Reading a nanobody interface on a Cellvibrio DUF6488 protein

A glutamate on a target loop stands out at this site, engaged through both its backbone and its charged side chain. The target is a DUF6488 family protein from Cellvibrio, possibly one domain of it, and the binder is a 119-residue nanobody. All structures and binding outcomes here are predictions from modelling, not measurements.

Target sequence: MKNPIFALLFGLLSGVTSVIAHEGHDHSYITETSAVDVAKNYSIQLTSTKGEFEVDSLPESWREVSTKNAKLHENGDGYYIVAVENAKEQKTLYVLMTSNGDVYGANFTGEFAILKR

Starting nanobody: QVQLVESGGGLVQPGGSLRLSCAASGSDFRVLIMGWYRQAPGEQRESVASMNYYGKAKYADSVKGRFTISRDNAKNTVALQMNSLKPEDTAVYYCHAEVLDGHGGSDYWGQGTQVTVSS

Numbering runs sequentially along each chain, without an antibody scheme. The glutamate is target E52, which meets N52, K56 and K58 of the binder's CDR2 loop. Beside them, binder Y53 and Y54 rest on target A113/I114 and F53/E54, respectively. CDR1 reaches target Y104, I114 and L115, while CDR3 meets target Y29, G78, Y79 and N100. Mutations are always in the binder, and each variant is built on and compared with the baseline, the best design so far.

1. What happens to binding in the G102P/S106E/D107G variant? Prediction: It likely goes up. In CDR3, proline 102 trades glycine's backbone hydrogen bond to target Y29 for one with the backbone of target G78. The pose shifts, and binder L100 gains packing on target T98. E106 makes no lasting contact and G107 only grazes target H22, so the loop's placement may matter more than its new side chains. All three mutations enter the baseline.

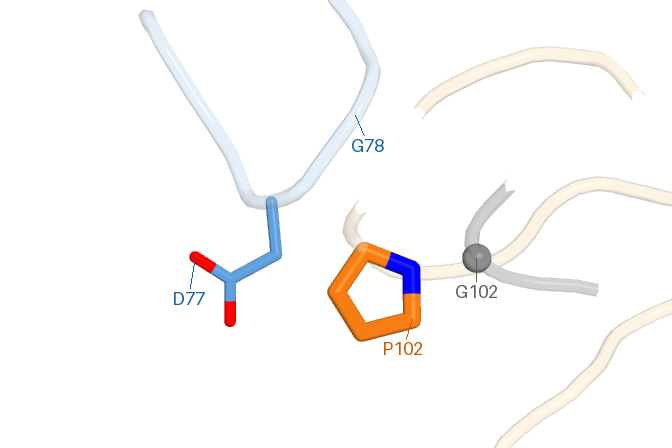
G102P near target D77 and G78, with the old side chain gray, the new one orange and target residues blue. Each close-up shows one of several predicted models, with close polar atoms joined by dashes; the description keeps to bonds found in a majority of the models.

2. Suppose Y53I/Y54H is introduced: what happens to binding? Prediction: Binding decreases sharply, with no reliable pose. In the baseline, binder Y53 covers target A113 and I114, while binder Y54 packs against target F53 and E54 and hydrogen-bonds to E54. Isoleucine and histidine probably cannot match the reach of these CDR2 tyrosines. The baseline stands.

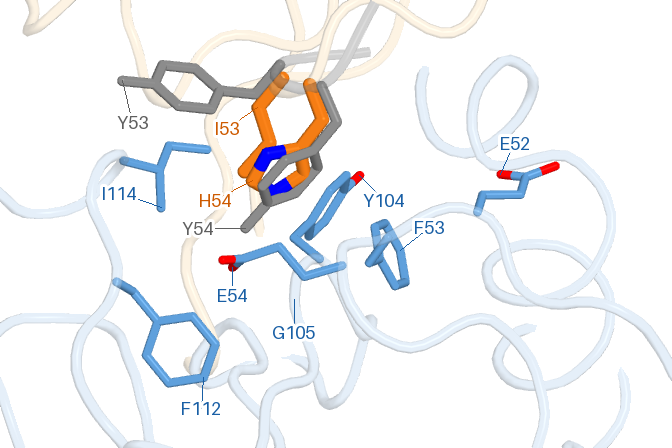
Y53I/Y54H overlaid on the earlier pose, near target F53, E54 and I114.

3. Evaluate Y53L/Y54L: better binder, worse binder, or equivalent? Prediction: A much worse binder, again without a dependable pose. Leucine is hydrophobic but has neither a flat ring nor a hydroxyl, which suggests that greasiness alone is not enough for this pair of positions. Both tyrosines stay.

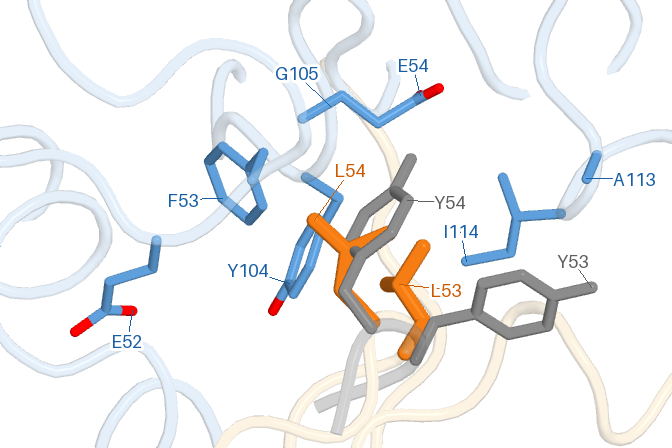
Y53L/Y54L overlaid on the earlier pose, near target F53, E54, A113 and I114.

4. Does I33L/N52L/G105P sacrifice binding strength? Prediction: Yes, strength is sacrificed. Binder I33 loses its packing on target Y104, N52 its hydrogen bond to the target E52 backbone, and G105 its backbone bond to target N100. The replacements make only glancing contacts. In the shifted pose, binder Y54 gains contacts with target F112, A113 and I114, but binder K58 loses its salt bridge to target E52, and L100 leaves target G78 and T98. The variant is dropped.

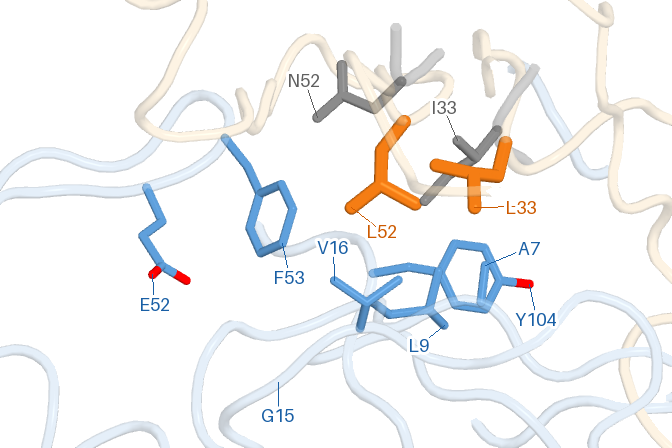
I33L and N52L near target L9, E52, F53 and Y104.

5. Does R30K/Y54L improve binding, or is it a liability? Prediction: It is a serious liability, leaving the pose uncertain. Baseline R30 in CDR1 packs on target I114 and L115 and hydrogen-bonds to the L115 backbone. Lysine keeps the charge but lacks arginine's broad bonding group, and the ring at binder 54 disappears too. Either could be responsible, and neither mutation is kept.

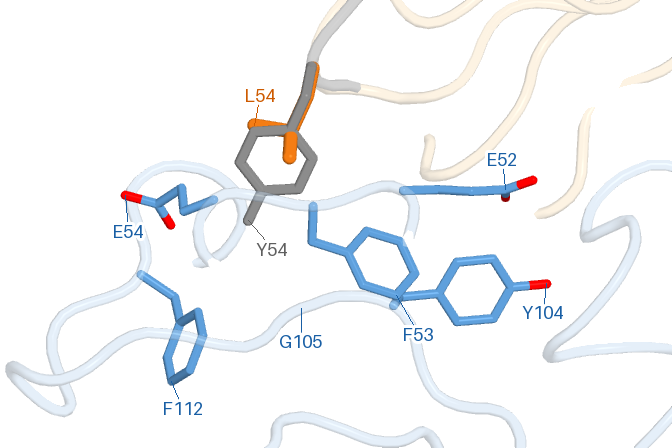
Y54L overlaid on the earlier pose, near target E52, F53 and E54.

6. What happens to binding in the E98N/L100F/G104L variant? Prediction: It likely falls steeply, and no convincing pose emerges. In baseline CDR3, E98 hydrogen-bonds to target S18, L100 fits against target G78, Y79 and T98, and G104 skims target G78, S99 and N100. Extra bulk at binder 100 and 104 may crowd this surface. The baseline is unchanged.

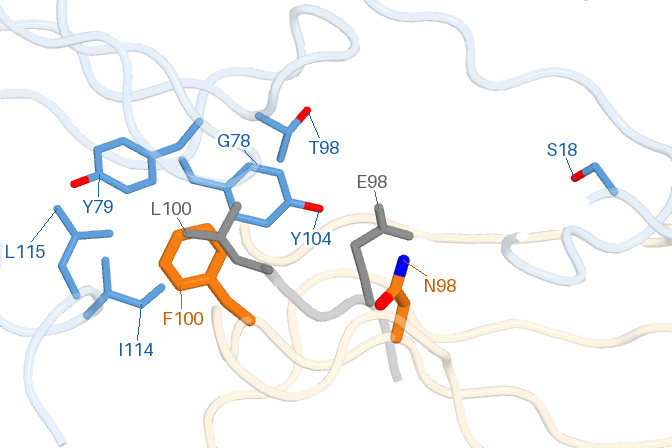
E98N and L100F near target S18, G78, Y79 and T98.

7. If E98L/G105A is introduced, what happens to binding? Prediction: Binding decreases greatly, with no trustworthy pose. Leucine cannot make binder E98's hydrogen bond to target S18. Alanine could in principle keep binder G105's backbone bond to target N100, though it narrows the loop's conformational choices. The effects cannot be separated, and both mutations are discarded.

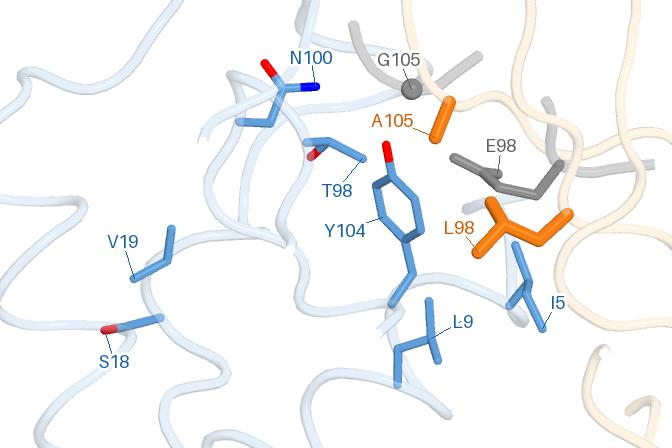
E98L/G105A near target S18, T98, N100 and Y104.

8. Evaluate Y54D/P102G/G107D: better, worse, or equivalent? Prediction: A worse binder. Aspartate 54 only brushes target F53 and E54, replacing tyrosine's packing and hydrogen bond with a negative charge beside an acidic loop. Glycine 102 loses the backbone bond to target G78. As the pose moves, binder D107 and E106 bond to target H25 and H27, and K58 packs on target E52, apparently too little compensation. The baseline holds.

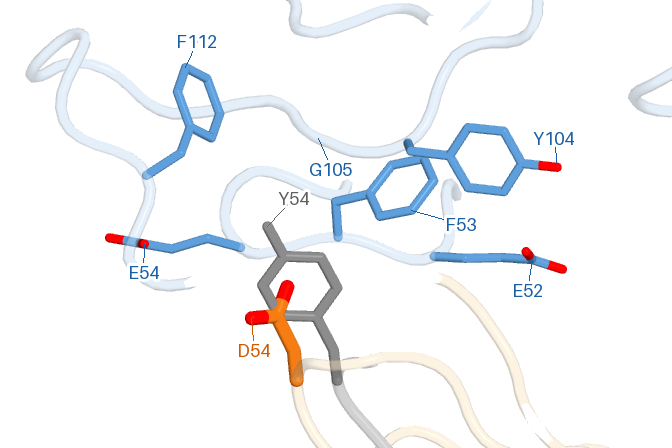
Y54D near target E52, F53 and E54.

9. Does I33E/D101T/G105S/Y108K sacrifice binding strength? Prediction: No, strength improves. Serine 105 keeps the backbone bond to target N100 and adds packing on target T98 in a shifted pose. T101 stays loosely beside target D77 and G78, where removing a negative charge may ease repulsion. Binder E33 gives up most of its contact with target Y104, and K108 has no persistent partner. No single mutation can be credited, and all four join the baseline.

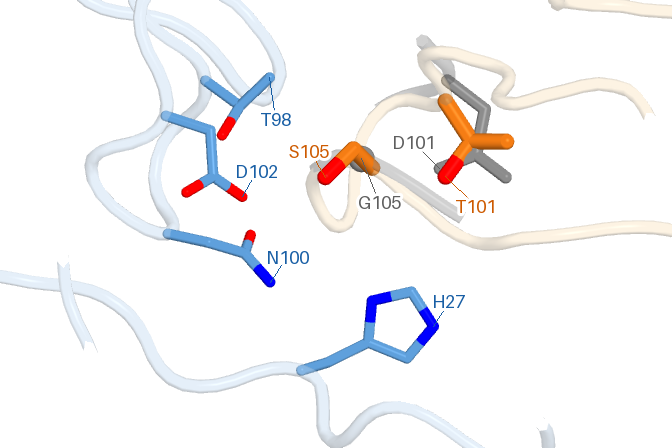
D101T and G105S near target H27, T98, N100 and D102.

10. Is R30W/Y54P an improvement or a liability? Prediction: A major liability, with the pose unresolved. Tryptophan would relieve binder R30's like-charge proximity to target R117, but may be unable to reproduce its bond to the target L115 backbone. Proline removes the ring that meets target F53 and E54 and constrains CDR2. Neither is adopted.

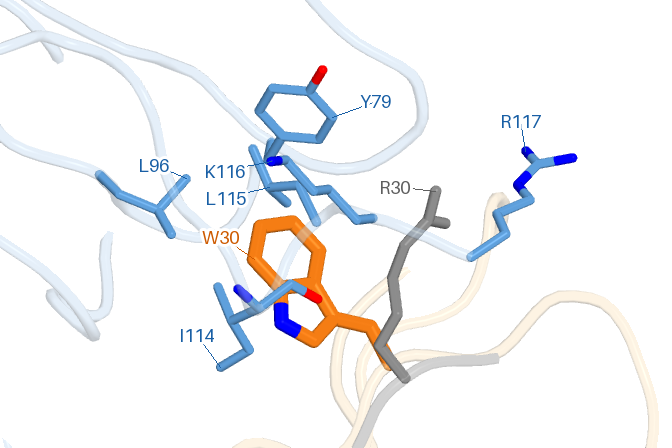
R30W overlaid on the earlier pose, near target I114, L115 and R117.

11. What happens to binding in the D28E/V31F/G104D variant? Prediction: It likely drops a long way, and the model finds no reliable placement. Binder D28 in CDR1 forms a salt bridge with target R117, which a longer glutamate might misalign. Binder V31 lies lightly against target I114, and G104 near target Y29, G78, S99 and N100. Such light contact need not mean there is room for larger residues. The baseline stays.

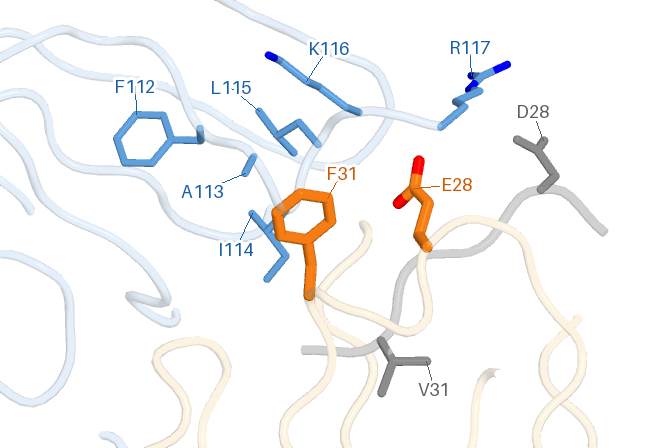
D28E and V31F overlaid on the earlier pose, near target I114 and R117.

12. Suppose L32Y/Y53R/G104M/E106L is introduced: what happens to binding? Prediction: Binding decreases steeply, without a credible pose. Binder L32 packs on target Y104 and I114, and binder Y53 on target A113 and I114. A larger ring and a positive charge plausibly disrupt this hydrophobic cluster. Methionine also adds bulk to CDR3, while the replaced E106 has no stable contact to lose. The set is rejected.

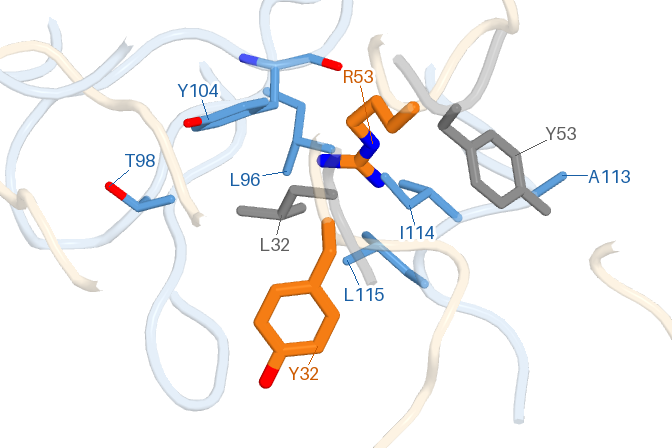
L32Y and Y53R overlaid on the earlier pose, near target Y104, A113 and I114.

13. Evaluate Y53D/E98L: better, worse, or equivalent? Prediction: A far worse binder, whose pose is uncertain. Short, charged aspartate seems a poor partner for nonpolar target A113 and I114. Binder E98 only grazes target Y104 in this baseline, so its contacts say little about leucine's contribution. Nothing is carried forward.

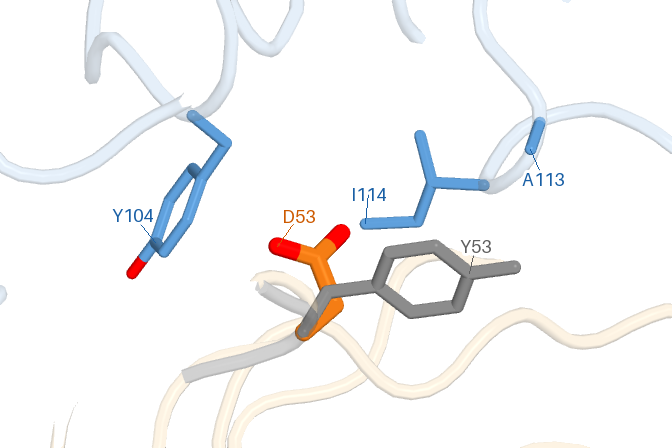
Y53D overlaid on the earlier pose, near target Y104, A113 and I114.

14. Does Y53F/Y54D/S105N sacrifice binding strength? Prediction: Yes, a great deal. In the shifted pose, phenylalanine 53 keeps target I114 but loses A113, and aspartate 54 has no lasting target contact. Asparagine 105 retains serine's contacts and adds hydrogen bonds to target T98 and D102, which apparently cannot offset the CDR2 losses. The baseline remains.

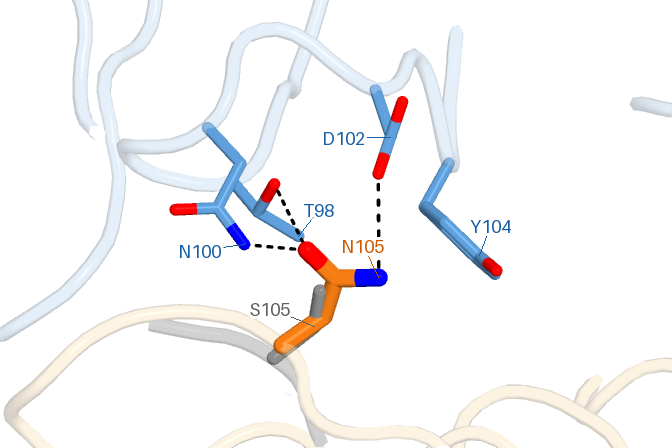
S105N near target T98, N100 and D102.

15. Does R30K/S105H improve binding, or is it a liability? Prediction: It is a large liability. Lysine 30 packs along target L115, K116 and R117, but loses the bond to the L115 backbone while staying near R117's positive charge. Histidine 105 still packs on target T98 and bonds to N100, though no longer through its own backbone. Binder Y54 also loses its bond to target E54. These lost bonds may explain why the variant falls behind and is dropped.

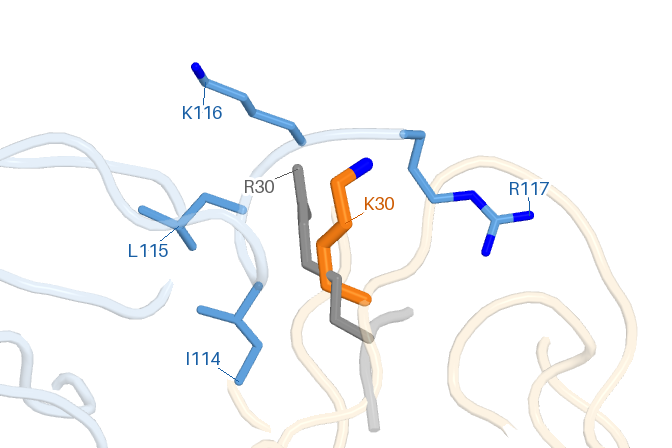
R30K near target I114, L115, K116 and R117.

16. What happens to binding in the R30Y/L32F/K58L/H103Q variant? Prediction: It likely goes far down, with no well-defined pose. The mutations remove binder R30's bonding group at target L115, enlarge L32 against target Y104 and I114, eliminate K58's salt bridge to target E52, and replace the H103 ring resting on target H27. Blame cannot be assigned among them, and none is retained.

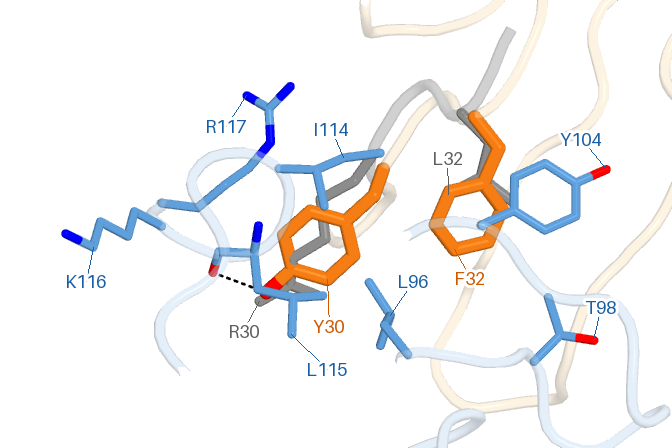
R30Y and L32F near target Y104, I114, L115 and R117.

17. If P102G/S105G is introduced, what happens to binding? Prediction: Binding increases. Both CDR3 positions return to their starting glycines. The backbone bonds to target Y29 and N100, already present in the baseline, persist, while serine's packing on target T98 is lost. The contacts do not explain the gain, though glycine may let the loop make these bonds with less strain. This becomes the baseline.

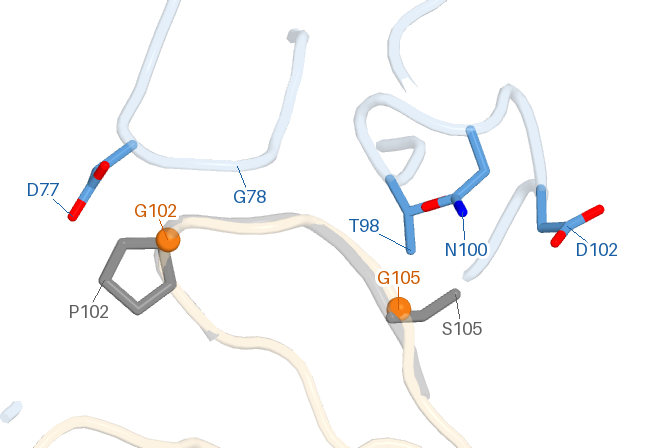
P102G/S105G near target D77, G78, T98 and N100.

18. Evaluate L100V/G102K/H103Y: better, worse, or equivalent? Prediction: A much worse binder. Shorter valine 100 leaves target G78, Y79 and T98 for Y104. Lysine 102 keeps the backbone bond to target Y29, and tyrosine 103 packs on target H27. Binder R30 and Y54 gain bonds to the backbones of target I114 and Y104, but L32 loses target I114, Y54 its bond to target E54, and G105 its bond to target N100. The losses seem to dominate, and the baseline stands.

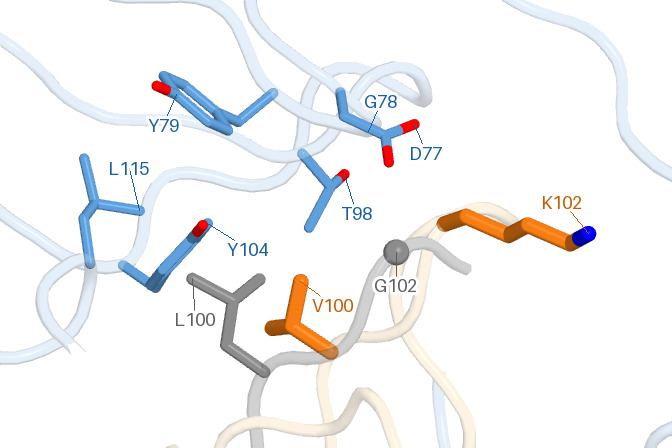
L100V and G102K near target G78, Y79, T98 and Y104.

19. Does Y53F/E98L/G102P sacrifice binding strength? Prediction: Yes, heavily. Phenylalanine 53 preserves packing on target A113 and I114, leucine 98 settles against target Y104, and proline 102 swaps the bond to target Y29 for one to G78. Binder Y54 loses its bond to target E54, but the contacts hardly account for so large a drop. The variant is not kept.

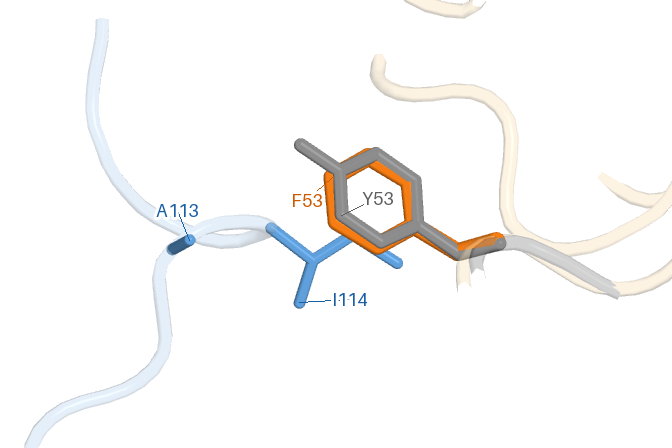
Y53F near target A113 and I114, with the old binder overlaid on the new pose.

The best design overall is variant 17, which carries I33E/D101T/S106E/D107G/Y108K relative to the start. It is predicted to bind far better than the starting nanobody, with a confidently modelled interface.

Final nanobody: QVQLVESGGGLVQPGGSLRLSCAASGSDFRVLEMGWYRQAPGEQRESVASMNYYGKAKYADSVKGRFTISRDNAKNTVALQMNSLKPEDTAVYYCHAEVLTGHGGEGKWGQGTQVTVSS

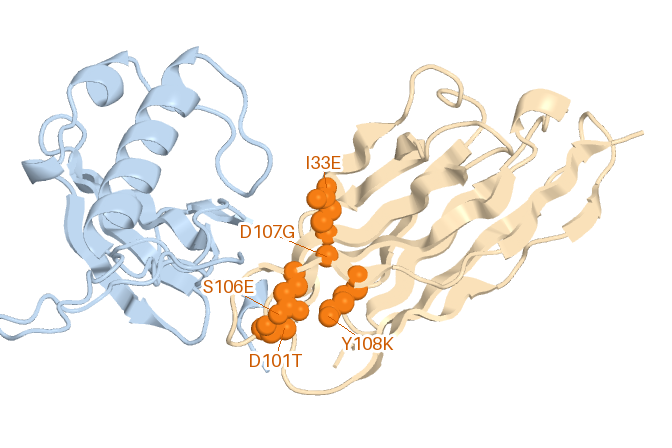
The final complex, with the target pale blue, the binder pale orange and side chains that differ from the start as orange spheres.

The predictions favor preserving the starting contact residues, since the retained mutations all lie outside the main final contacts. Because mutations always come in groups, each preference is an inference. In CDR2, they favor tyrosine at 53 over target A113 and I114, and tyrosine at 54 for packing and hydrogen bonding at target F53 and E54. Target E52 suits a backbone hydrogen bond from binder N52, packing from K56 and a salt bridge from K58. In CDR1, arginine at 30 bonds to the target L115 backbone, and leucine at 32 fits against target Y104 and I114. In CDR3, leucine at 100 covers target G78, Y79 and T98, while glycines at 102 and 105 present their backbones to target Y29 and N100.

The predictions disfavor replacing either CDR2 tyrosine, especially with charged or aliphatic residues, as well as swapping R30 even for lysine, resizing L100, enlarging L32 or G104, and putting leucine at 98. New contacts at the edges do not appear to repay losses at these binder positions.